The target is the RHD domain of human nuclear factor of activated T-cells 5.

Target sequence: KKSPMLCGQYPVKSEGKELKIVVQPETQHRARYLTEGSRGSVKDRTQQGFPTVKLEGHNEPVVLQVFVGNDSGRVKPHGFYQACRVTGRNTTPCKEVDIEGTTVIEVGLDPSNNMTLAVDCVGILKLRNADVEARIGIAGSKKKSTRARLVFRVNIMRKDGSTLTLQTPSSPILCTQPAG

Starting nanobody, numbered sequentially along its chain: EVQLVESGGGLVQAGGSLRLFCAASGFTFSNYYFSWLRQAPGKRREWVALIMTFDLTTYADSVKDRFTISRDNAKNTVSLQMNSLKPEDTAIYFCARSHPGGLPGDDGGGLYWGQGTQVTVSS

Co-folded model of the target and the binder:
């Protein structure tokens, strides 16, 4: 039967290729509702750089996909948060795509930068209660979850036309402060 | 309704060139990946070329450096420039759309394709 694409379990490393997070995101990033405006991109732990990923063992262009996943266990889209595009004068060009009810940010990854990208164009958006209820049901919406992971994903076409998917979740990020 | 209509096929001598076109309608063109596939008589359909977000492309080994996939978001068209054609390239060529969450040829995202256009390469 058809499995949801973003709920699939995919390796970090396979067939001589590996999708590495070479710089982890910050441990805390206060997400905001859409009506409050974005708090900017997720930074790294130094606050002066950005989470950085590298695809090793593959030297052809791919699309890097980024979404916000749950904080532990099997990777799946988060019920309370989603990715958002952050645009600025010098941010990496990216595109928002809706996949299976959550926002996925797509960014090009190619040999011009050694298959390495500082992801400076992704923030985290907090969903309103109605949107959470629509996504995970009323019962699920009562199980508040404030920790998330950035999930990085690439889809690589094999020579026979089949697809190899590599996926790497980040360290957890605490997405809110107690404020009411 | 989603439609993909291929054109540009025909008879060409070995060493020649053809350009195929795929006209797309019924969906937001720029949100999808596109590919060309082909099927020779008595053989399974095989993948030829893929164009992704940001016009990133990849090709089957058998056509690499001879074929070029491209798209025009303003005209909602996908093209396949085929150079240095060989009799082995004879096939019906199909334009396909795939959902950005997956790629064609696998269990991924919502593959649609057209009726195809015949390419015949004579020796």
């Amino acid at each position: 039967k058809k499995s949801p694409m973003l709920c699939g379990q995919y390796p970090v490393k396979s067939e001589g290729k590996e999708l590495k997070i070479v710089v982890q995101p910050e441990t805390q990033h206060r997400a905001r509702y859409l009506t409050e405006g974005s708090r900017g991109s997720v930074k790294d732990r130094t606050q002066q750089g950005f989470p950085t990923v590298k695809l090793e063992g593959h030297n052809e262009p791919v699309v890097l996909q980024v979404f916000v996943g749950n904080d532990s266990g099997r990777v799946k889209p988060h019920g309370f948060y989603q990715a958002c595009r952050v645009t600025g004068r010098n941010t990496t060009p990216c595109k928002e795509v809706d996949i299976e009810g959550t926002t996925v940010i797509e960014v090009g990854l190619d040999p011009s930068n050694n298959m390495t990208l500082a992801v400076d164009c992704v923030g985290i958006l907090k969903l309103r209660n109605a949107d959470v209820e629509a996504r995970i049901g009323i019962a699920g919406s009562k199980k508040k979850s404030t920790r998330a992971r950035l999930v990085f994903r690439v889809n690589i076409m094999r020579k026979d036309g089949s697809t190899l998917t590599l996926q790497t979740p980040s360290s957890p990020i605490l997405c809110t402060q107690p404020a009411g | 309704e989603v439609q993909l209509v291929e054109s540009g096929g025909g008879l060409v001598q070995a060493g020649g060139s053809l350009r195929l076109f795929c006209a797309a309608s019924g969906f937001t063109f720029s949100n999808y990946y596109f590919s060309w596939l082909r099927q020779a008589p008595g053989k399974r359909r095989e993948w030829v070329a893929l164009i992704m977000t940001f016009d990133l492309t990849t090709y089957a080994d058998s056509v690499k450096d001879r074929f070029t996939i491209s798209r025009d978001n303003a005209k909602n068209t996908v093209s396949l420039q085929m150079n240095s054609l060989k009799p082995e390239d004879t096939a019906i060529y199909f334009c396909a759309r795939s959902h950005p969450g997956g790629l064609p040829g696998d269990d991924g995202g919502g593959l649609y394709w057209g009726q195809g256009t015949q390419v015949t390469v004579s020796s």

All structures and binding effects here are computed estimates, with no experimental test behind them.

What happens with tryptophan in place of the binder's Phe54, a CDR2 residue lying against the target's Pro93, Cys94, Glu106, Val107 and Gly108? The replacement is predicted to be very harmful, and the starting sequence remains the working design. No reliable binding arrangement emerges, perhaps because the larger ring system does not fit.

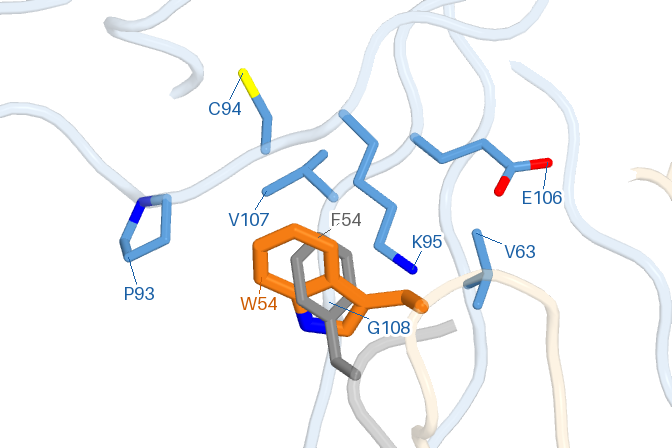
Tryptophan (new, orange) in place of Phe54 (old, gray), with target Pro93, Cys94, Glu106 and Val107 in blue. In every panel, a dashed line is a polar contact in that particular model; the text follows the consensus of the predictions, so the two can differ.

In CDR3, Pro100 only grazes target Gln65, Val97, Ile99 and Glu106. How does glycine in its place fare? It is predicted to be harmless but no improvement, so proline stays. The binder shifts, and glycine sits loosely by target Asn155 and Thr163. Contacts gained and lost elsewhere may cancel out.

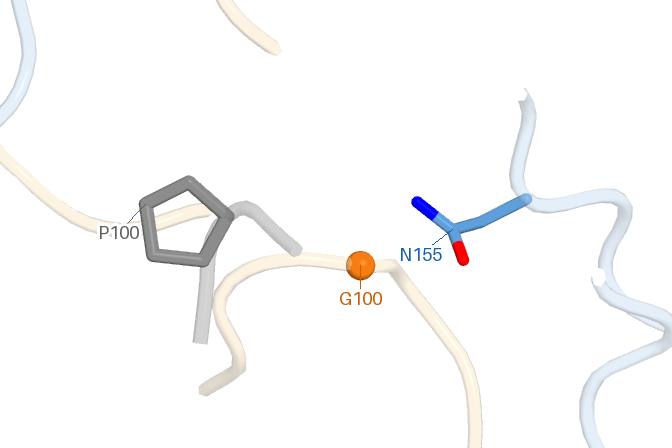
Glycine in place of Pro100, with target Asn155 and the old binder overlaid on the new pose.

What about serine in place of Phe54, whose ring covers the target patch around Cys94 and Val107? This trial is predicted to be very harmful and is discarded. The complex cannot be modeled with confidence. A small polar side chain probably gives up too much nonpolar contact.

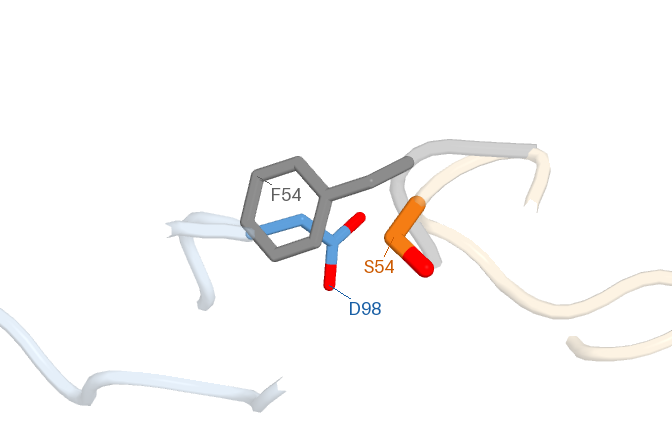
Serine in place of Phe54, with target Asp98 and the old binder overlaid on the new pose.

How does leucine in place of Phe54 fare on that same patch? It is predicted to be helpful and enters the working design. Leucine keeps contact with target Cys94 and Val107, although binder Asp61 loses its salt bridge to target Lys159. Together, the variants suggest that this site suits a medium-sized hydrophobic side chain.

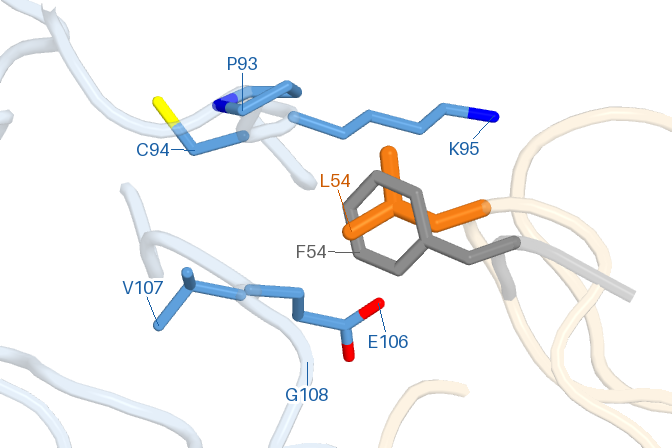
Leucine in place of Phe54, with target Pro93, Cys94 and Val107.

Next door in CDR2, Thr53 touches target Lys95 and hydrogen-bonds to target Glu106. What does serine in its place do? The replacement is predicted to be helpful and is carried forward with Leu54. Serine retains the hydrogen bond but no longer rests on Lys95. Removing the methyl group may ease crowding while preserving the useful hydroxyl.

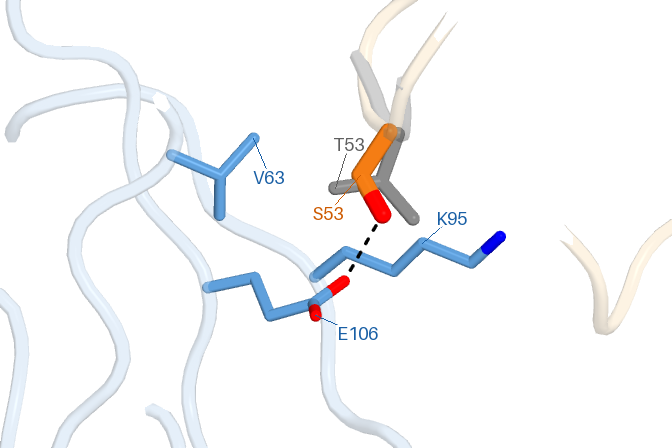
Serine in place of Thr53, with target Val63, Lys95 and Glu106.

What follows from phenylalanine in place of Leu103, a CDR3 residue now resting on target Thr163? It is predicted to be slightly harmful, so leucine stays. A backbone hydrogen bond to Thr163 replaces the packing, and binder Pro104 loses contact with target Met157. The ring may seat the loop less well.

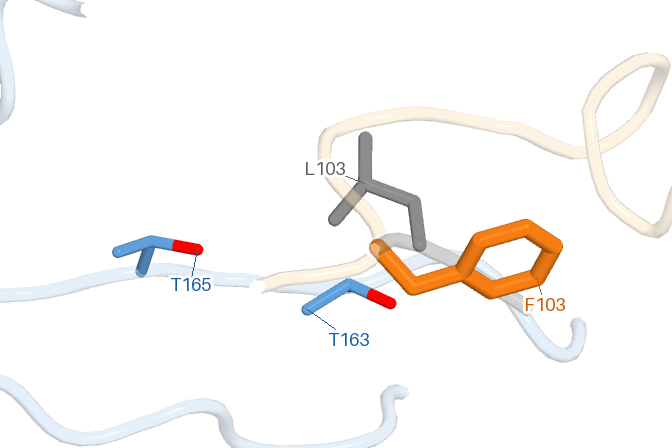
Phenylalanine in place of Leu103, with target Thr163 and Thr165.

The binder's Pro100 now makes a backbone hydrogen bond to target Gln65. What if serine takes its place? The predicted effect is neutral, and the working design stands. Serine hydrogen-bonds to target Glu106 instead, plausibly an even trade of polar contacts.

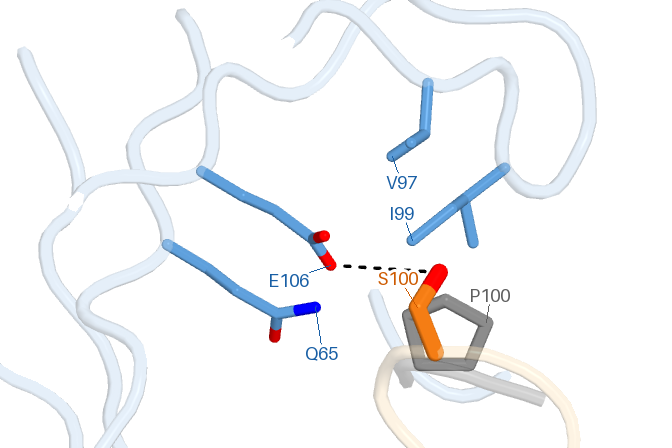
Serine in place of Pro100, with target Gln65 and Glu106.

How does the binder respond to asparagine in place of Ser53, which hydrogen-bonds to target Glu106? The trial is predicted to be harmful, and serine is retained. Asparagine touches and hydrogen-bonds to both target Lys95 and Glu106, so added contacts need not mean a better design. Serine outperforming both threonine and asparagine suggests that space is limited.

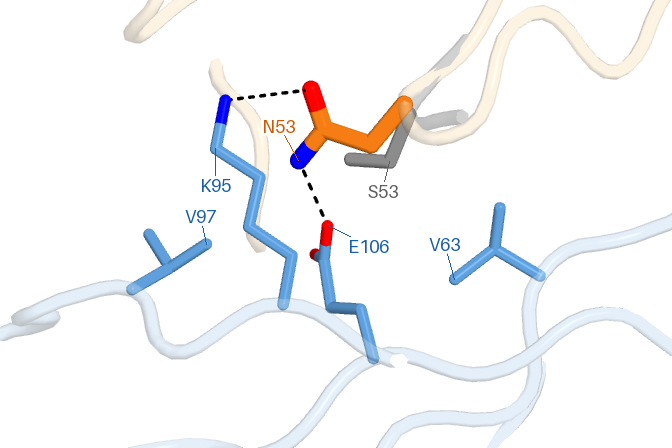
Asparagine in place of Ser53, with target Lys95 and Glu106.

The binder's own Gly108, in CDR3, has no consistent contact with the target. What does serine in its place bring? It is predicted to be harmless, with no gain, and is not adopted. Serine also finds no lasting partner, which probably explains the indifference.

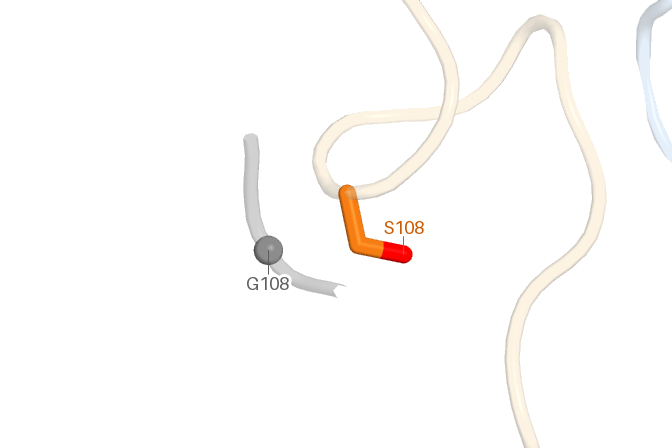
Serine in place of binder Gly108, with the old binder overlaid on the new pose.

What is the effect of serine in place of His99, a CDR3 residue leaning on target Met5? Predicted binding is essentially unchanged, and histidine remains. Serine makes no stable target contact, suggesting that the Met5 interaction is dispensable or offset by small adjustments elsewhere.

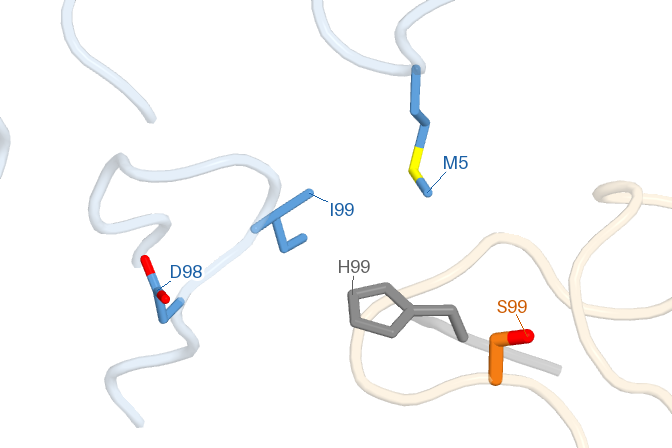
Serine in place of His99, with target Met5, Asp98 and Ile99.

In CDR2, Leu56 lies against the target's Gly108. How does tyrosine in its place perform? It is predicted to be very harmful and is dropped. Tyrosine spreads across target Pro61, Val62, Val63 and Gly108 and hydrogen-bonds to target Asp110. However, backbone hydrogen bonds from binder Ser30 to target Lys95 and from binder Trp47 to target Lys159 disappear. Accommodating the ring may disturb the wider interface.

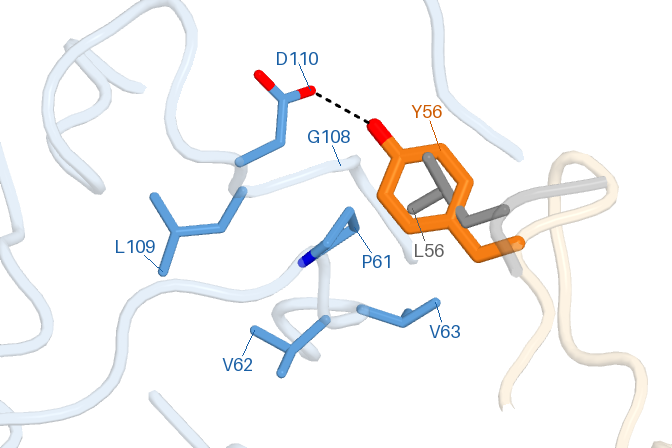
Tyrosine in place of Leu56, with target Pro61, Val63, Gly108 and Asp110.

What about glutamate in place of Asp107, a CDR3 residue that just brushes target Lys2? The replacement is predicted to be neutral, so aspartate stays. Glutamate forms a salt bridge and a backbone hydrogen bond with Lys2, but binder Leu103 and Pro104 lose their respective contacts with target Thr163 and Met157. These changes may balance.

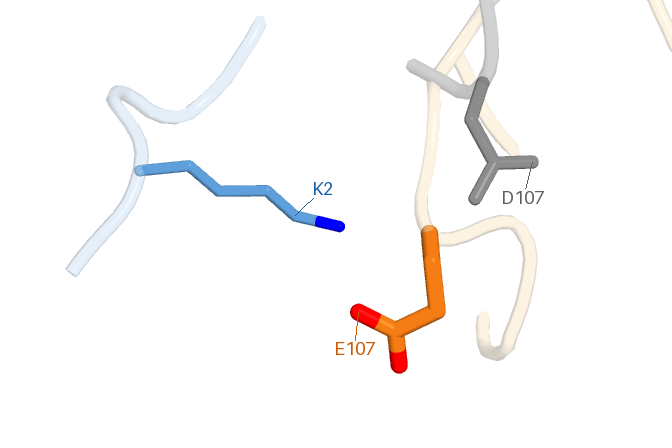
Glutamate in place of Asp107, with target Lys2 and the old binder overlaid on the new pose.

Gly102 in CDR3 makes only faint contact with target Met5 and Thr163. What happens with valine in its place? Valine is predicted to be helpful and joins Ser53 and Leu54 in the working design. It merely skims target Lys2, so its own contacts do not explain the gain. Binder Leu56 now reaches target Val63, and binder Pro100 reaches target Val97, possibly because a less flexible loop seats the binder differently.

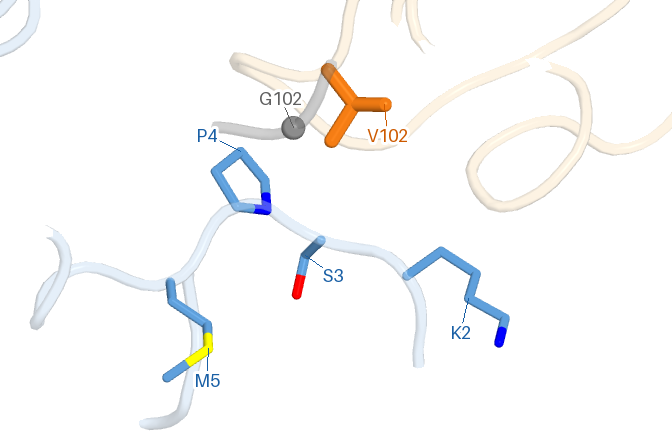
Valine in place of Gly102, with target Lys2 and Met5.

And tyrosine in place of Val102, which scarcely reaches target Lys2? This is predicted to be harmful, and valine is kept. Tyrosine touches target Lys1 and Met5 and hydrogen-bonds to the former. Meanwhile, binder Gly101 loses its backbone hydrogen bond to target Asn155, and binder Leu103 leaves target Ile156. The large ring may draw the loop away from that strand.

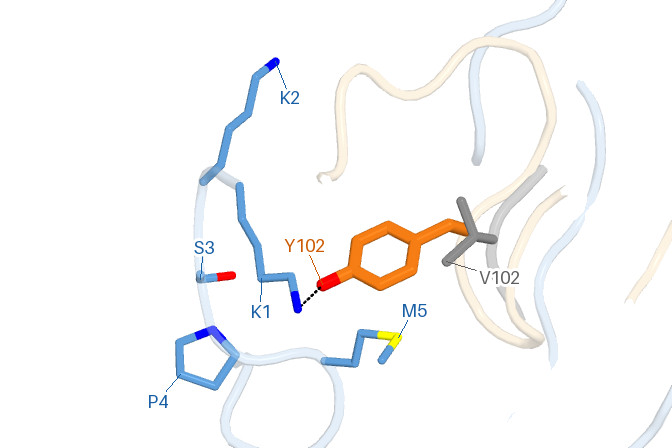
Tyrosine in place of Val102, with target Lys1, Lys2 and Met5.

What does glutamine do in place of Leu50, a CDR2 residue at the fringe of target Met157? It is predicted to be harmful and is set aside. Glutamine's contact with Met157 is just as slight, while binder Tyr33 and Leu54 lose packing against target Glu106 and Val107, respectively. A polar amide may be poorly suited to these hydrophobic surroundings.

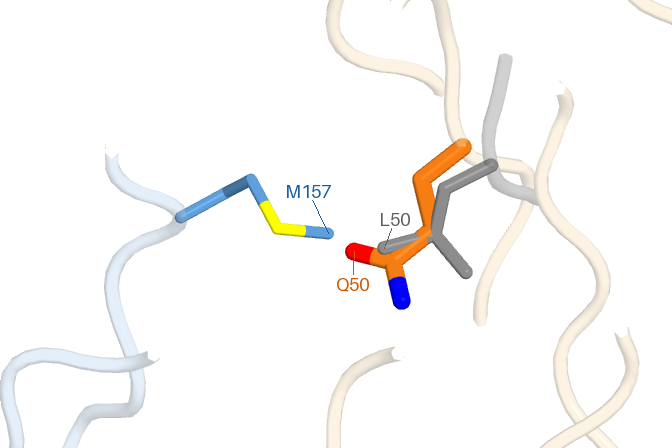
Glutamine in place of Leu50, with target Met157.

In CDR1, Ser30 hydrogen-bonds through its backbone to target Lys95. How does aspartate in its place fare? The predicted effect is harmful, so serine remains. The backbone bond survives, but no salt bridge to Lys95 forms, and the one between binder Lys64 and target Glu60 is lost. The added charge may carry a cost that no new pairing repays.

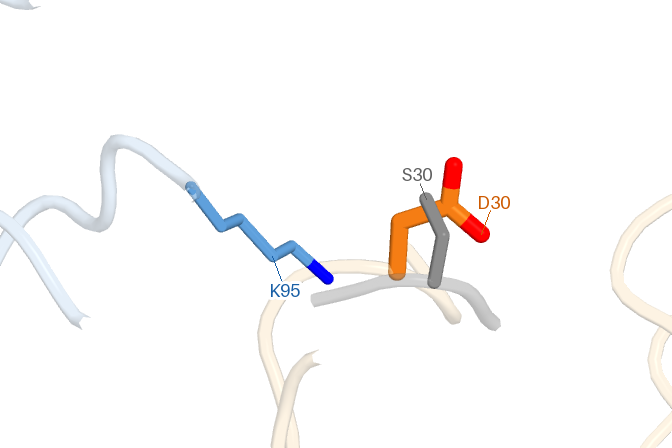
Aspartate in place of Ser30, with target Lys95.

What comes of phenylalanine in place of Pro104, which sits against target Met157 from CDR3? The trial is predicted to be harmful, and proline stays. Phenylalanine still touches Met157 and adds a backbone hydrogen bond to target Thr163. Yet binder Gly101 lets go of target Asn155, and binder Leu103 of target Ile156 and Met157. Proline's rigidity probably helps position these neighbors.

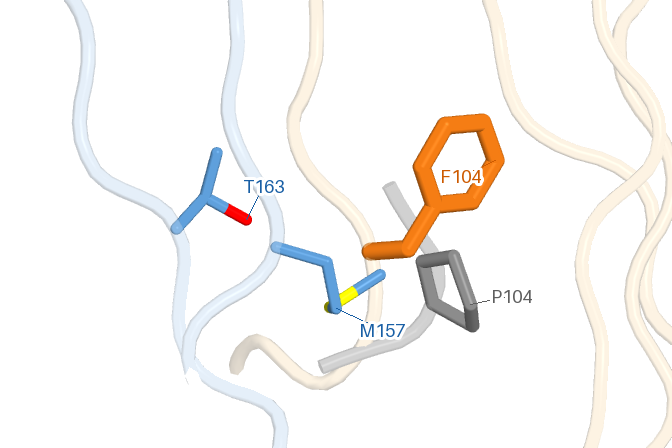
Phenylalanine in place of Pro104, with target Met157 and Thr163.

With Val102 present, the binder's His99 has no persistent target contact. What does serine in its place do in this setting? It is predicted to be harmless but no better, and is not kept. Serine likewise stays clear of the target. Binder Gly101 loses its bond to target Asn155 here too, so that loss alone is unlikely to explain the earlier setbacks.

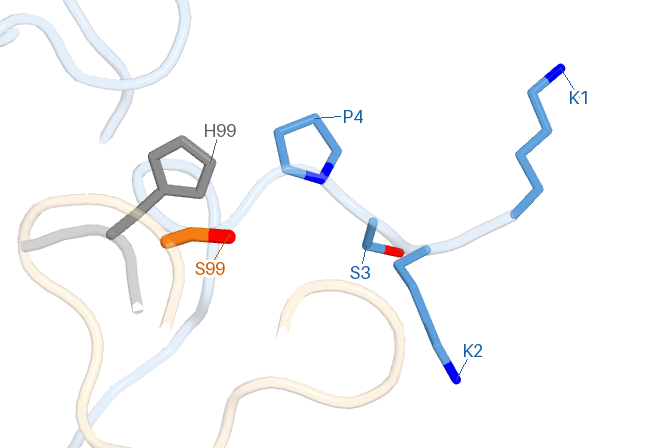
Serine in place of His99, with target Lys1, Lys2, Ser3 and Pro4.

The best design overall carries serine in place of Thr53, leucine in place of Phe54 and valine in place of Gly102. It is predicted to be far better than the start, and its interface is modeled with confidence.

Final sequence: EVQLVESGGGLVQAGGSLRLFCAASGFTFSNYYFSWLRQAPGKRREWVALIMSLDLTTYADSVKDRFTISRDNAKNTVSLQMNSLKPEDTAIYFCARSHPGVLPGDDGGGLYWGQGTQVTVSS

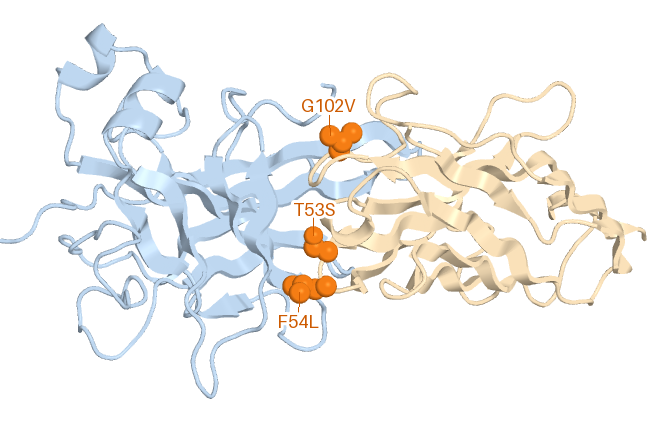
The final complex, with the target pale blue, the binder pale orange and the changed side chains as orange spheres.

The predictions favor a compact CDR2 against this target. Binder position 53 does best with a small hydroxyl side chain, which joins binder Tyr33 in hydrogen-bonding to target Glu106. Position 54 suits a medium hydrophobic residue against target Pro93, Cys94 and Val107, while leucine at 56 covers target Pro61, Val63 and Gly108. A second hydrophobic cluster gathers binder Trp47, Leu103 and Pro104 around target Met157, with leucine preferred nearby at 50 and valine at 102, perhaps for loop shape. Binder Ser30 supplies a backbone bond to target Lys95, and framework Asp61 and Lys64 pair with target Lys159 and Glu60, though no trial tests those salt bridges directly.

The predictions disfavor aromatic bulk at binder positions 54, 56, 102 and 104, and mildly at 103, as well as polar residues at 50 or 54, asparagine at 53 and aspartate at 30. Binder positions 99, 100, 107 and 108 tolerate the replacements tried without benefiting. Overall, the models reward modest side chains that fit the existing interface over larger ones that add contacts of their own.